The starting design is a helical minibinder of 73 residues, set against a Sordariomycetes ABM domain-containing protein, shown here as what may be a single domain.

Target: MSASKPELAFQVTIHLAPEDVDKFLEISRPAFERIKSEPGLTFFELYRSPEDPGALSWSEKWTESIEYILQEHVNKDYMKEYLAATEPMFTKPREVKFLNPIGPPFYYQKA

Starting design: SEEARKRRKWLESLLKRLIKIRDEAEKKLAEVMAAGDGSPKAKWNSPDAVKHRQAIFLAEFKIGLVRFALAAQ

Predicted structure:
């Protein structure tokens, strides 16, 4: 069992005017649907908080290498299109954390 | 190991290049924002400003990921 690819997690927060959140979701839908086809993407969920209604956060997890993310994924056309369509809506720079999942027993998803 | 040293050297070189790219894009964005009397919102959303903001984002994302990779050695 030497096939433990490093798992990689991103936690992202973006900042929008609260009235732009629904527009963002509609504009970004194609990118969030397309990313599900990436064989290395193993988890994705988007969150919003009533206390900060213009902020959206999400987690995503990958089994791909750091090199793949650096050299291939972020340069794909649909990613560039997503960024060009959505970045005009941001009110301040996004925040990104790069993390390694701890793994069991600190992972659980009910079927 | 020899492969680990090569990877680290490549990441360090890439980091320096990415910082330069980000700094150049930030300078160009500042020039767009300083030019003329247009509203800040219109300038922020102009095609040139959006291009520079995208370059800054991609560079910053890659910088963060490279630093993460260097720390995980």
């Amino acid at each position: 069992m030497s096939a433990s690819k490093p798992e990689l997690a991103f936690q992202v927060t973006i900042h929008l005017a609260p009235e732009d959140v629904d527009k963002f979701l509609e504009i970004s839908r194609p990118a969030f649907e397309r990313i599900k086809s990436e064989p290395g993407l193993t988890f994705f969920e988007l969150y919003r908080s009533p206390e900060d209604p213009g902020a959206l956060s999400w987690s995503e997890k990958w089994t791909e290498s750091i090199e793949y993310i650096l050299q291939e994924h972020v340069n794909k056309d649909y990613m560039k299109e997503y960024l060009a369509a959505t970045e005009p809506m941001f009110t301040k720079p996004r925040e990104v954390k790069f993390l390694n999942p701890i793994g069991p027993p600190f992972y659980y998803q009910k079927a | 190991s020899e492969e680990a040293r090569k990877r680290r050297k490549w990441l360090e070189s890439l980091l320096k290049r990415l910082i330069k790219i980000r700094d150049e894009a930030e300078k160009k964005l500042a020039e767009v924002m300083a030019a003329g009397d247009g509203s800040p919102k219109a300038k922020w959303n102009s095609p040139d400003a959006v291009k520079h903001r995208q370059a800054i984002f991609l560079a910053e994302f890659k910088i963060g990921l490279v630093r993460f990779a260097l720390a995980a050695q």

The binder's third helix makes most of the interface. Its F61, L65 and F68 cover a hydrophobic surface formed by a target helix (I66, I69, L70, V74) and neighboring strands (F10, V96, F98), while its F57 lies against target L83, E87 and R94. From the first helix, R7 and W10 reach target E67.

Nothing here is measured: all structures and effects on binding are a prediction model's presumably reasonable guesses. Each step mutates the incumbent, the best design so far, and is compared with it.

## Step 1: F61V and L65I

Binder F61 rests on target F10, I69, V74, V96 and F98, and binder L65 on target L8, I66, I69, L70 and F98. Predicted binding is far weaker, and the complex has no reliable pose. Both replacements are hydrophobic, but their branching near the backbone may suit this helix and surface poorly.

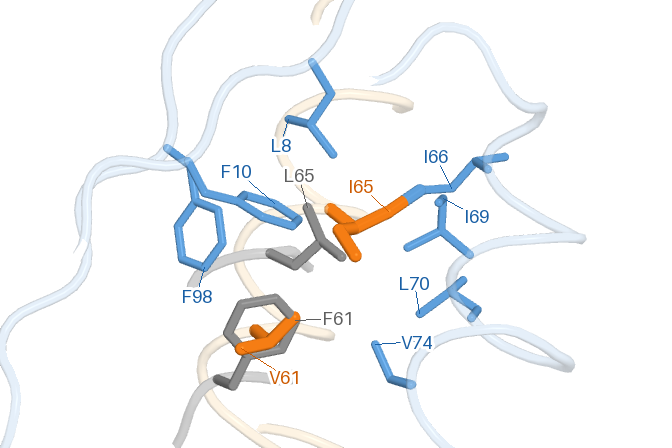
F61V and L65I near target F10, I69, L70 and F98, with old side chains in gray, new ones in orange and target residues in blue. These views use one predicted model apiece and draw its polar contacts as dashes; the text counts only contacts that most of the models share.

## Step 2: L14Q and L65F

Binder L14 only grazes target L70, while L65 sits amid the hydrophobic patch. The pair weakens predicted binding. Q14 makes no lasting contact, and F65 reaches target F10 but gives up L8 and L70. Binder V66 also leaves target L70, so poorer coverage of that leucine may be the cost.

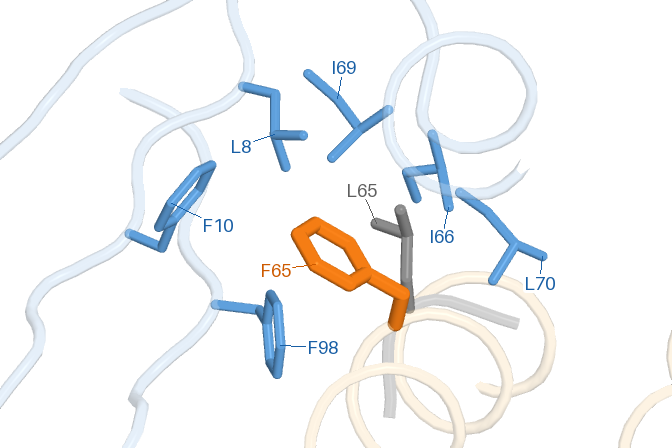
L65F among target L8, F10, I66, I69, L70 and F98.

## Step 3: F68G

Binder F68 spans target L8, I66, F98, L99 and N100. With glycine there, predicted binding is much weaker. The model cannot place the binder with confidence, which suggests that the ring helps anchor the starting pose.

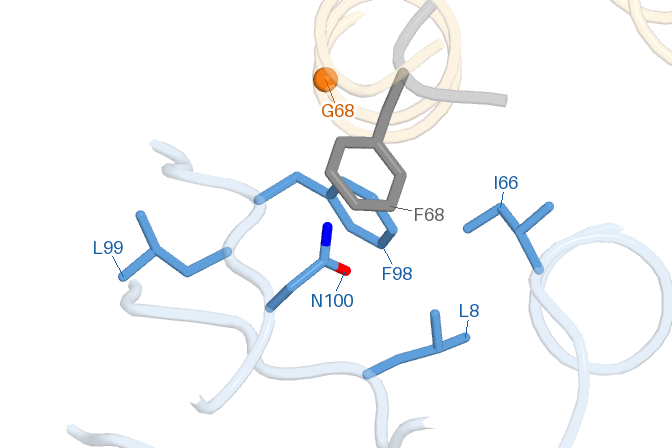
F68G beside target L8, I66, F98, L99 and N100.

## Step 4: V66A and F68S

Binder V66 leans on target L70, and F68 covers the area around target I66 and F98. Predicted binding comes out weaker. A66 has no steady partner, and S68 merely brushes target I66 and F98. Binder W44 gains a hydrogen bond to the backbone of target F90, but this apparently cannot repay the lost nonpolar packing.

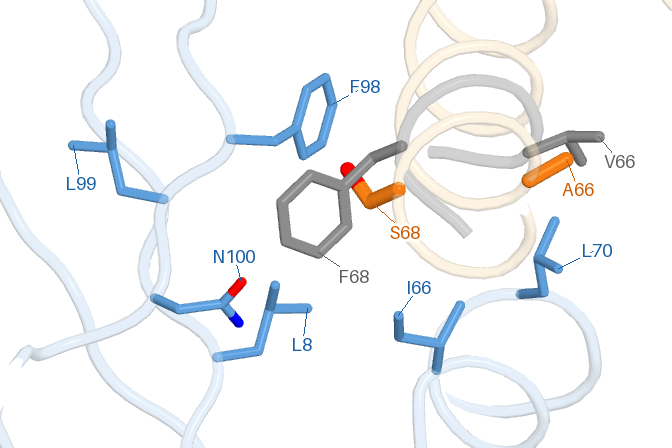
V66A and F68S near target I66, L70 and F98.

## Step 5: W44M and K62F

W44, in the binder's second helix, lightly touches target F90, and binder K62 lies along target L70. The result is weaker predicted binding. M44 has no persistent contact, while F62 keeps target L70 and adds V74. The contacts do not clearly explain the decline.

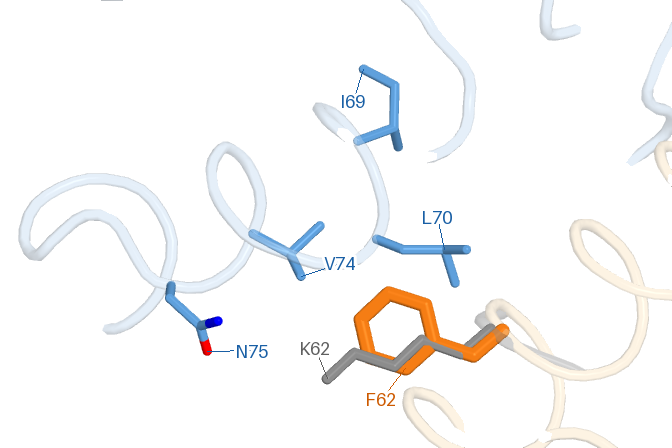
K62F beside target I69, L70, V74 and N75.

## Step 6: Q54W and F57W

Binder Q54 skims target K80, L83, A84 and E87, and binder F57 presses on target L83, E87 and R94. Predicted binding weakens. W54 meets target E87, but W57 moves over to target F90, K92 and P93, and binder F61 loses target I69 and V74. The added bulk may lever the helix away from its hydrophobic seat.

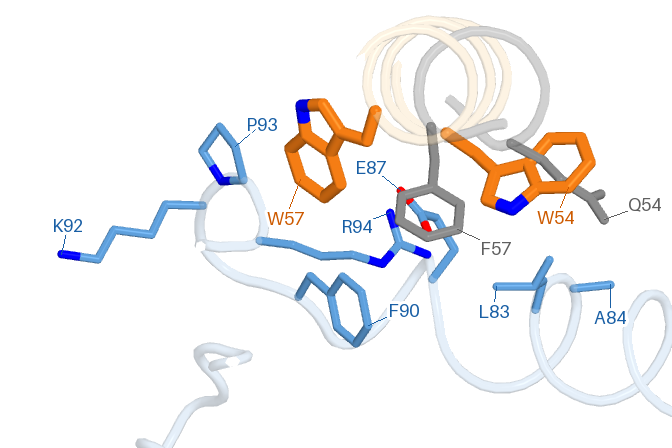
Q54W and F57W near target L83, E87, F90, K92 and P93.

## Step 7: L65G and F68K

Binder L65 and F68 share target L8, I66 and F98. This variant is weaker in predicted binding. G65 scarcely reaches the surface, while K68 lies on target I66 and F98 and hydrogen-bonds to N100. That polar contact probably cannot make up for the loss of leucine and phenylalanine packing.

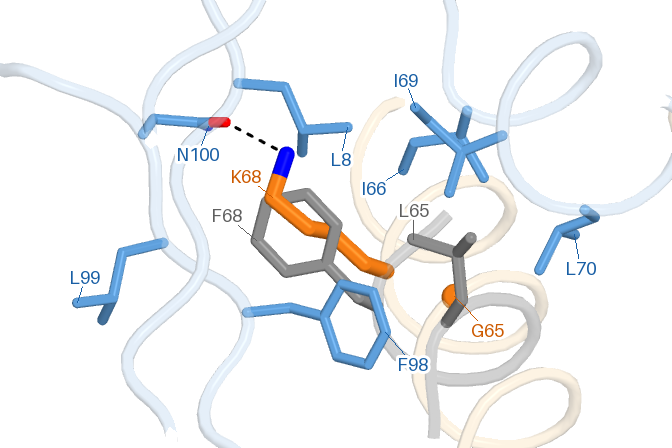
L65G and F68K near target I66, L70, F98 and N100.

## Step 8: F61W and L65V

Binder F61 and L65 sit a helical turn apart, both touching target I69 and F98. Predicted binding is weaker than the incumbent's. W61 adds target H73 but loses V96, and V65 no longer reaches target L70 or F98. Binder F68 also comes off target F98 and L99, so enlarging one side chain while shortening the other seems to upset the wider fit.

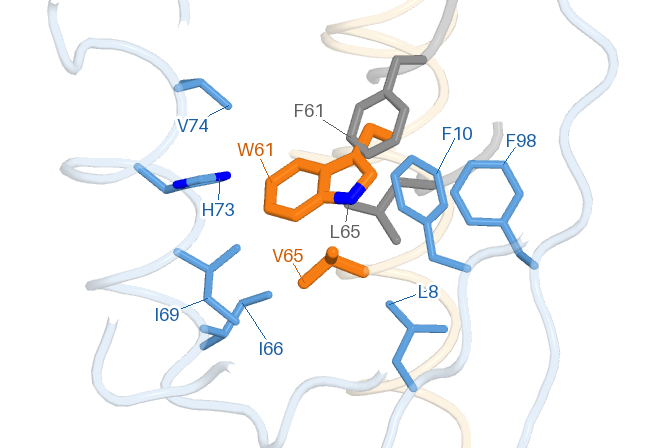
F61W and L65V among target F10, I66, I69, H73, V74 and F98.

## Step 9: L11M and G64I

Binder L11 is at the edge of contact with target L70, as is binder G64 with target F98. Predicted binding is about the same, and the incumbent stays. M11 and I64 now rest on those respective residues, and binder R53 forms a salt bridge with target E87. These additions may be too peripheral to matter.

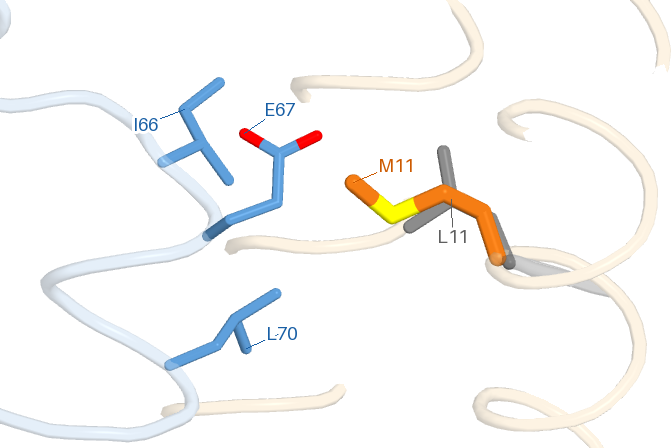
L11M near target I66, E67 and L70.

## Step 10: F57H and F61G

Binder F57 lies on target L83, E87 and R94, while F61 bridges the target's helix and strands. Predicted binding becomes far weaker. H57 touches target E87 and F90, and G61 retains only a faint contact with target F98. Stripping the side chain from position 61 likely leaves a hydrophobic gap, though the histidine may contribute too.

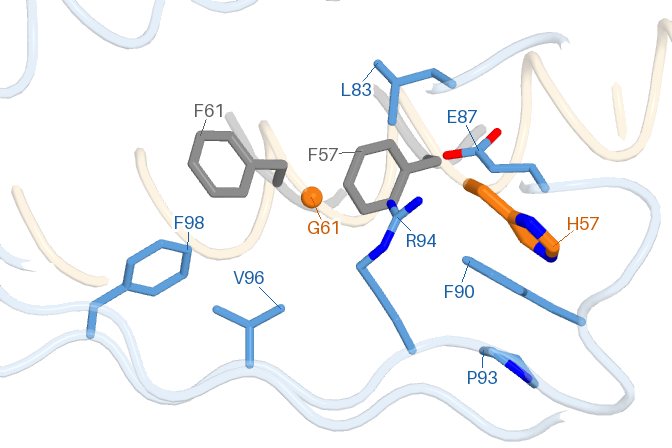
F57H and F61G near target L83, E87, F90, V96 and F98.

## Step 11: R7K and F61E

Binder R7 forms a salt bridge with target E67, and F61 sits among nonpolar side chains. The model gives much weaker predicted binding and no dependable pose. Lysine preserves the positive charge, so the likelier cause is glutamate, whose carboxylate would be costly to bury against target F10, I69 and V74.

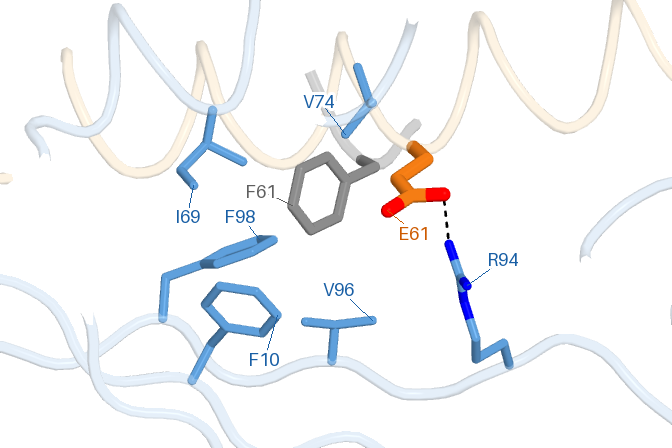
F61E facing target F10, I69, V74, V96 and F98.

## Step 12: R7Y

This mutation replaces binder R7, the salt-bridge partner of target E67. Predicted binding is essentially unchanged, and the starting design remains the incumbent. Y7 lies against target E67 and hydrogen-bonds to it, while binder R53 pairs with target E87. A positive charge at position 7 appears dispensable.

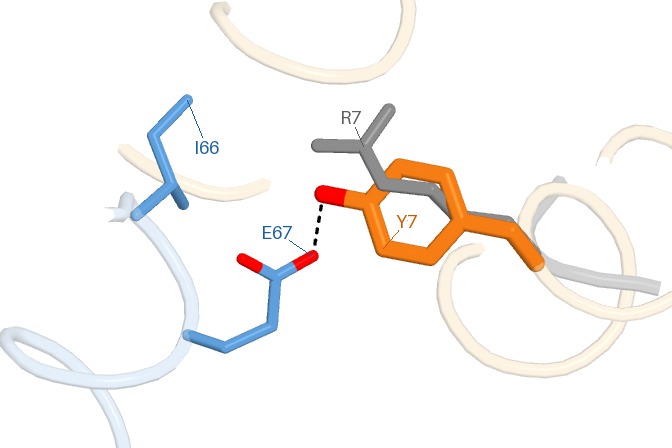
R7Y beside target I66 and E67.

## Step 13: L65M and A69M

Binder L65 touches the patch that includes target L8, I66 and L70, and binder A69 rests on target I66. Together the methionines give weaker predicted binding. M65 loses target L8, and M69 adds target E67. Binder W10 leaves target E67 and Q71, and V66 leaves target L70, so the longer side chains may crowd out their neighbors.

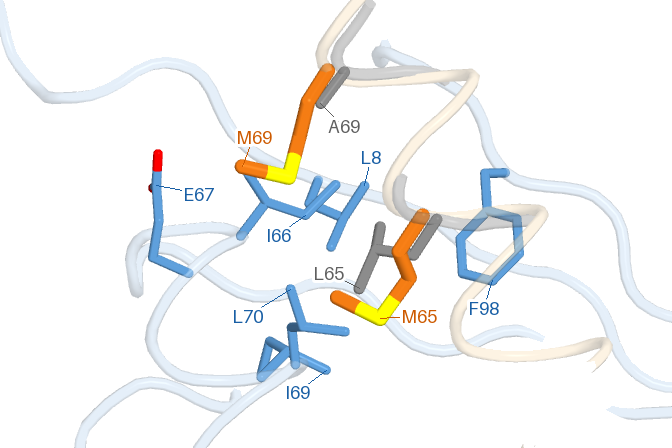
L65M and A69M near target L8, I66, E67 and L70.

## Step 14: F57A and F68G

Binder F57 sits against target L83, E87 and R94, and F68 against target L8, I66 and F98 through N100. Predicted binding is far stronger, and the double mutant becomes the incumbent.

The pose shifts. A57 nestles against target L83 and E87, while G68 just skirts target V96 and F98. Binder F61 leaves target F10 and I69 and now lies on V74, M79, L83 and R94. Binder W10 gains target L70, W44 takes over from V50 on target P88, and E60 comes close to the like-charged target E87.

F68G alone was very damaging in step 3, so F57A makes the difference in that background, although it is never tried alone. Plausibly, alanine lets the helix settle into a position that no longer needs the ring at 68.

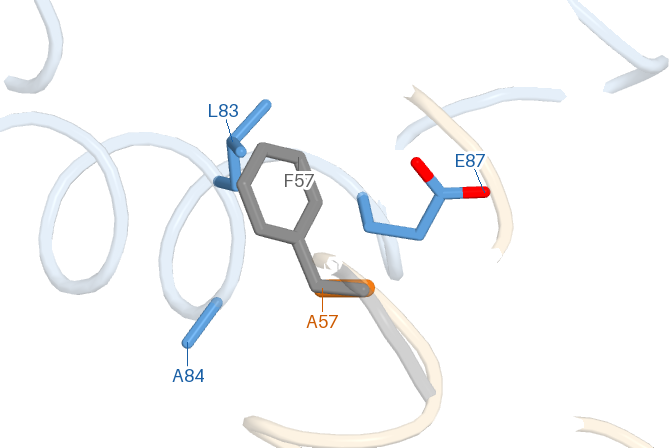
F57A near target L83, A84 and E87, with the old binder laid onto the new pose.

## Step 15: L58V

Binder L58 rests on target V74. Valine makes predicted binding stronger, and it is carried forward with A57 and G68. V58 meets target K80, as does binder Q54. The shorter side chain may let this part of the helix approach the nonpolar stem of that lysine.

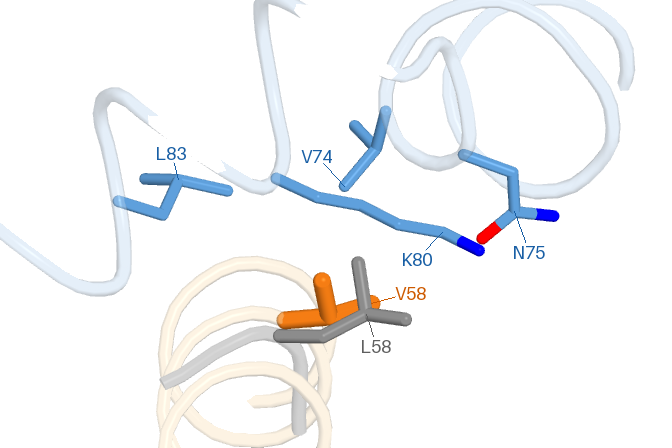
L58V among target V74, N75, K80 and L83.

## Step 16: E60P

Binder E60 lies against target E87 despite their shared charge, and its backbone hydrogen-bonds to target R94. The mutation leaves predicted binding weaker. P60 still touches target E87, but the hydrogen bond is gone, and binder A57 trades target E87 for A84. Proline probably distorts the helix, outweighing any relief from charge repulsion.

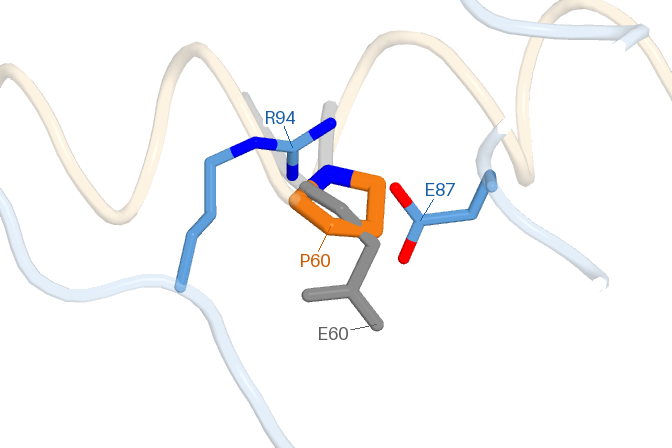
E60P beside target E87 and R94.

## Step 17: R7N and G64Y

Binder R7 still pairs with target E67, and G64 is only just in reach of target V96. There is no appreciable change in predicted binding, so neither mutation is kept. N7 hardly contacts target E67, Y64 lies on target P93, and binder E60 loses its backbone bond to target R94. Gains and losses may simply cancel.

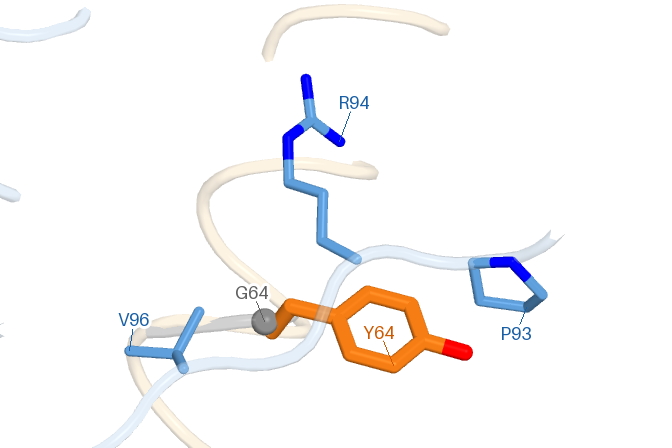
G64Y near target P93, R94 and V96.

## Step 18: R7F and F61L

Binder R7 has its salt bridge to target E67, and F61 contacts target V74, M79, L83 and R94. Predicted binding is stronger, and both mutations enter the incumbent. F7 rests on target I66, while L61 keeps target V74, L83 and R94 but releases M79. Phenylalanine may usefully cover the nonpolar I66, and leucine may fit the shifted site more easily, but their effects cannot be separated.

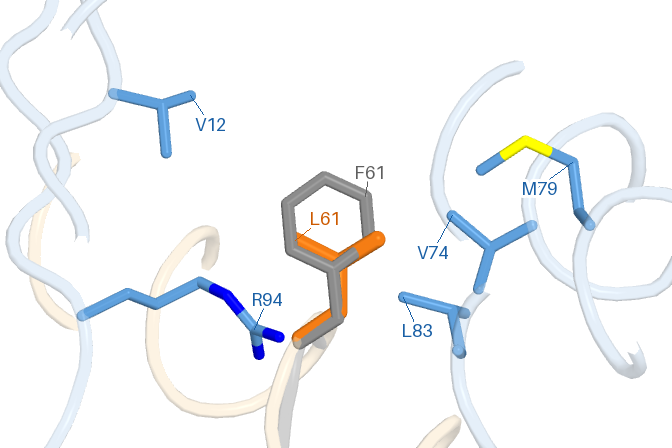
F61L among target V12, V74, M79, L83 and R94.

## The final design

The best design carries R7F, F57A, L58V, F61L and F68G. Its predicted binding is far stronger than that of the starting design, and the interface is modelled with confidence.

Final design: SEEARKFRKWLESLLKRLIKIRDEAEKKLAEVMAAGDGSPKAKWNSPDAVKHRQAIAVAELKIGLVRGALAAQ

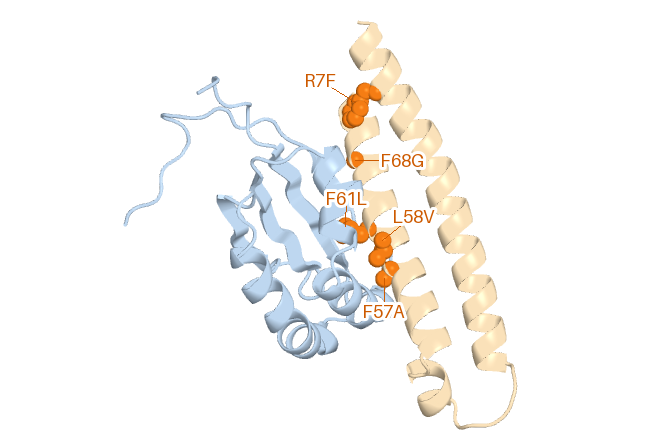
The whole final complex, with the target in pale blue, the binder in pale orange and side chains that differ from the start as orange spheres.

## What this target wants

The predictions favor a helix that lays well-fitted nonpolar side chains across the target's helices and strands. In the final pose, binder L61 covers target V74, L83 and R94, and binder L65 covers target F10, L70 and F98. Position 61 appears to need a sizeable hydrophobic residue, and every variant that replaces L65 fares worse, though always with a second mutation and in the starting pose. Compact residues suit the stretch just before them: binder A57 against target L83 and E87, and V58 against target V74 and K80.

Around this center, binder F7 and W10 cover target I66, E67 and L70, W44 meets target P88, V66 meets target L70, and A69 meets target F98. Binder K62 hydrogen-bonds to target N75 and the backbone of L70, and the backbone of binder E60 bonds to target R94. The salt bridge to target E67 seems optional.

The predictions argue against glycine or a negative charge at binder position 61, proline at 60, and added bulk at 54 and 57 together. Position 68 depends on the pose: phenylalanine is favored in the starting arrangement, while glycine serves once position 57 is alanine. Extra contacts alone bring no dependable gain, and how the whole helix seats appears to matter more.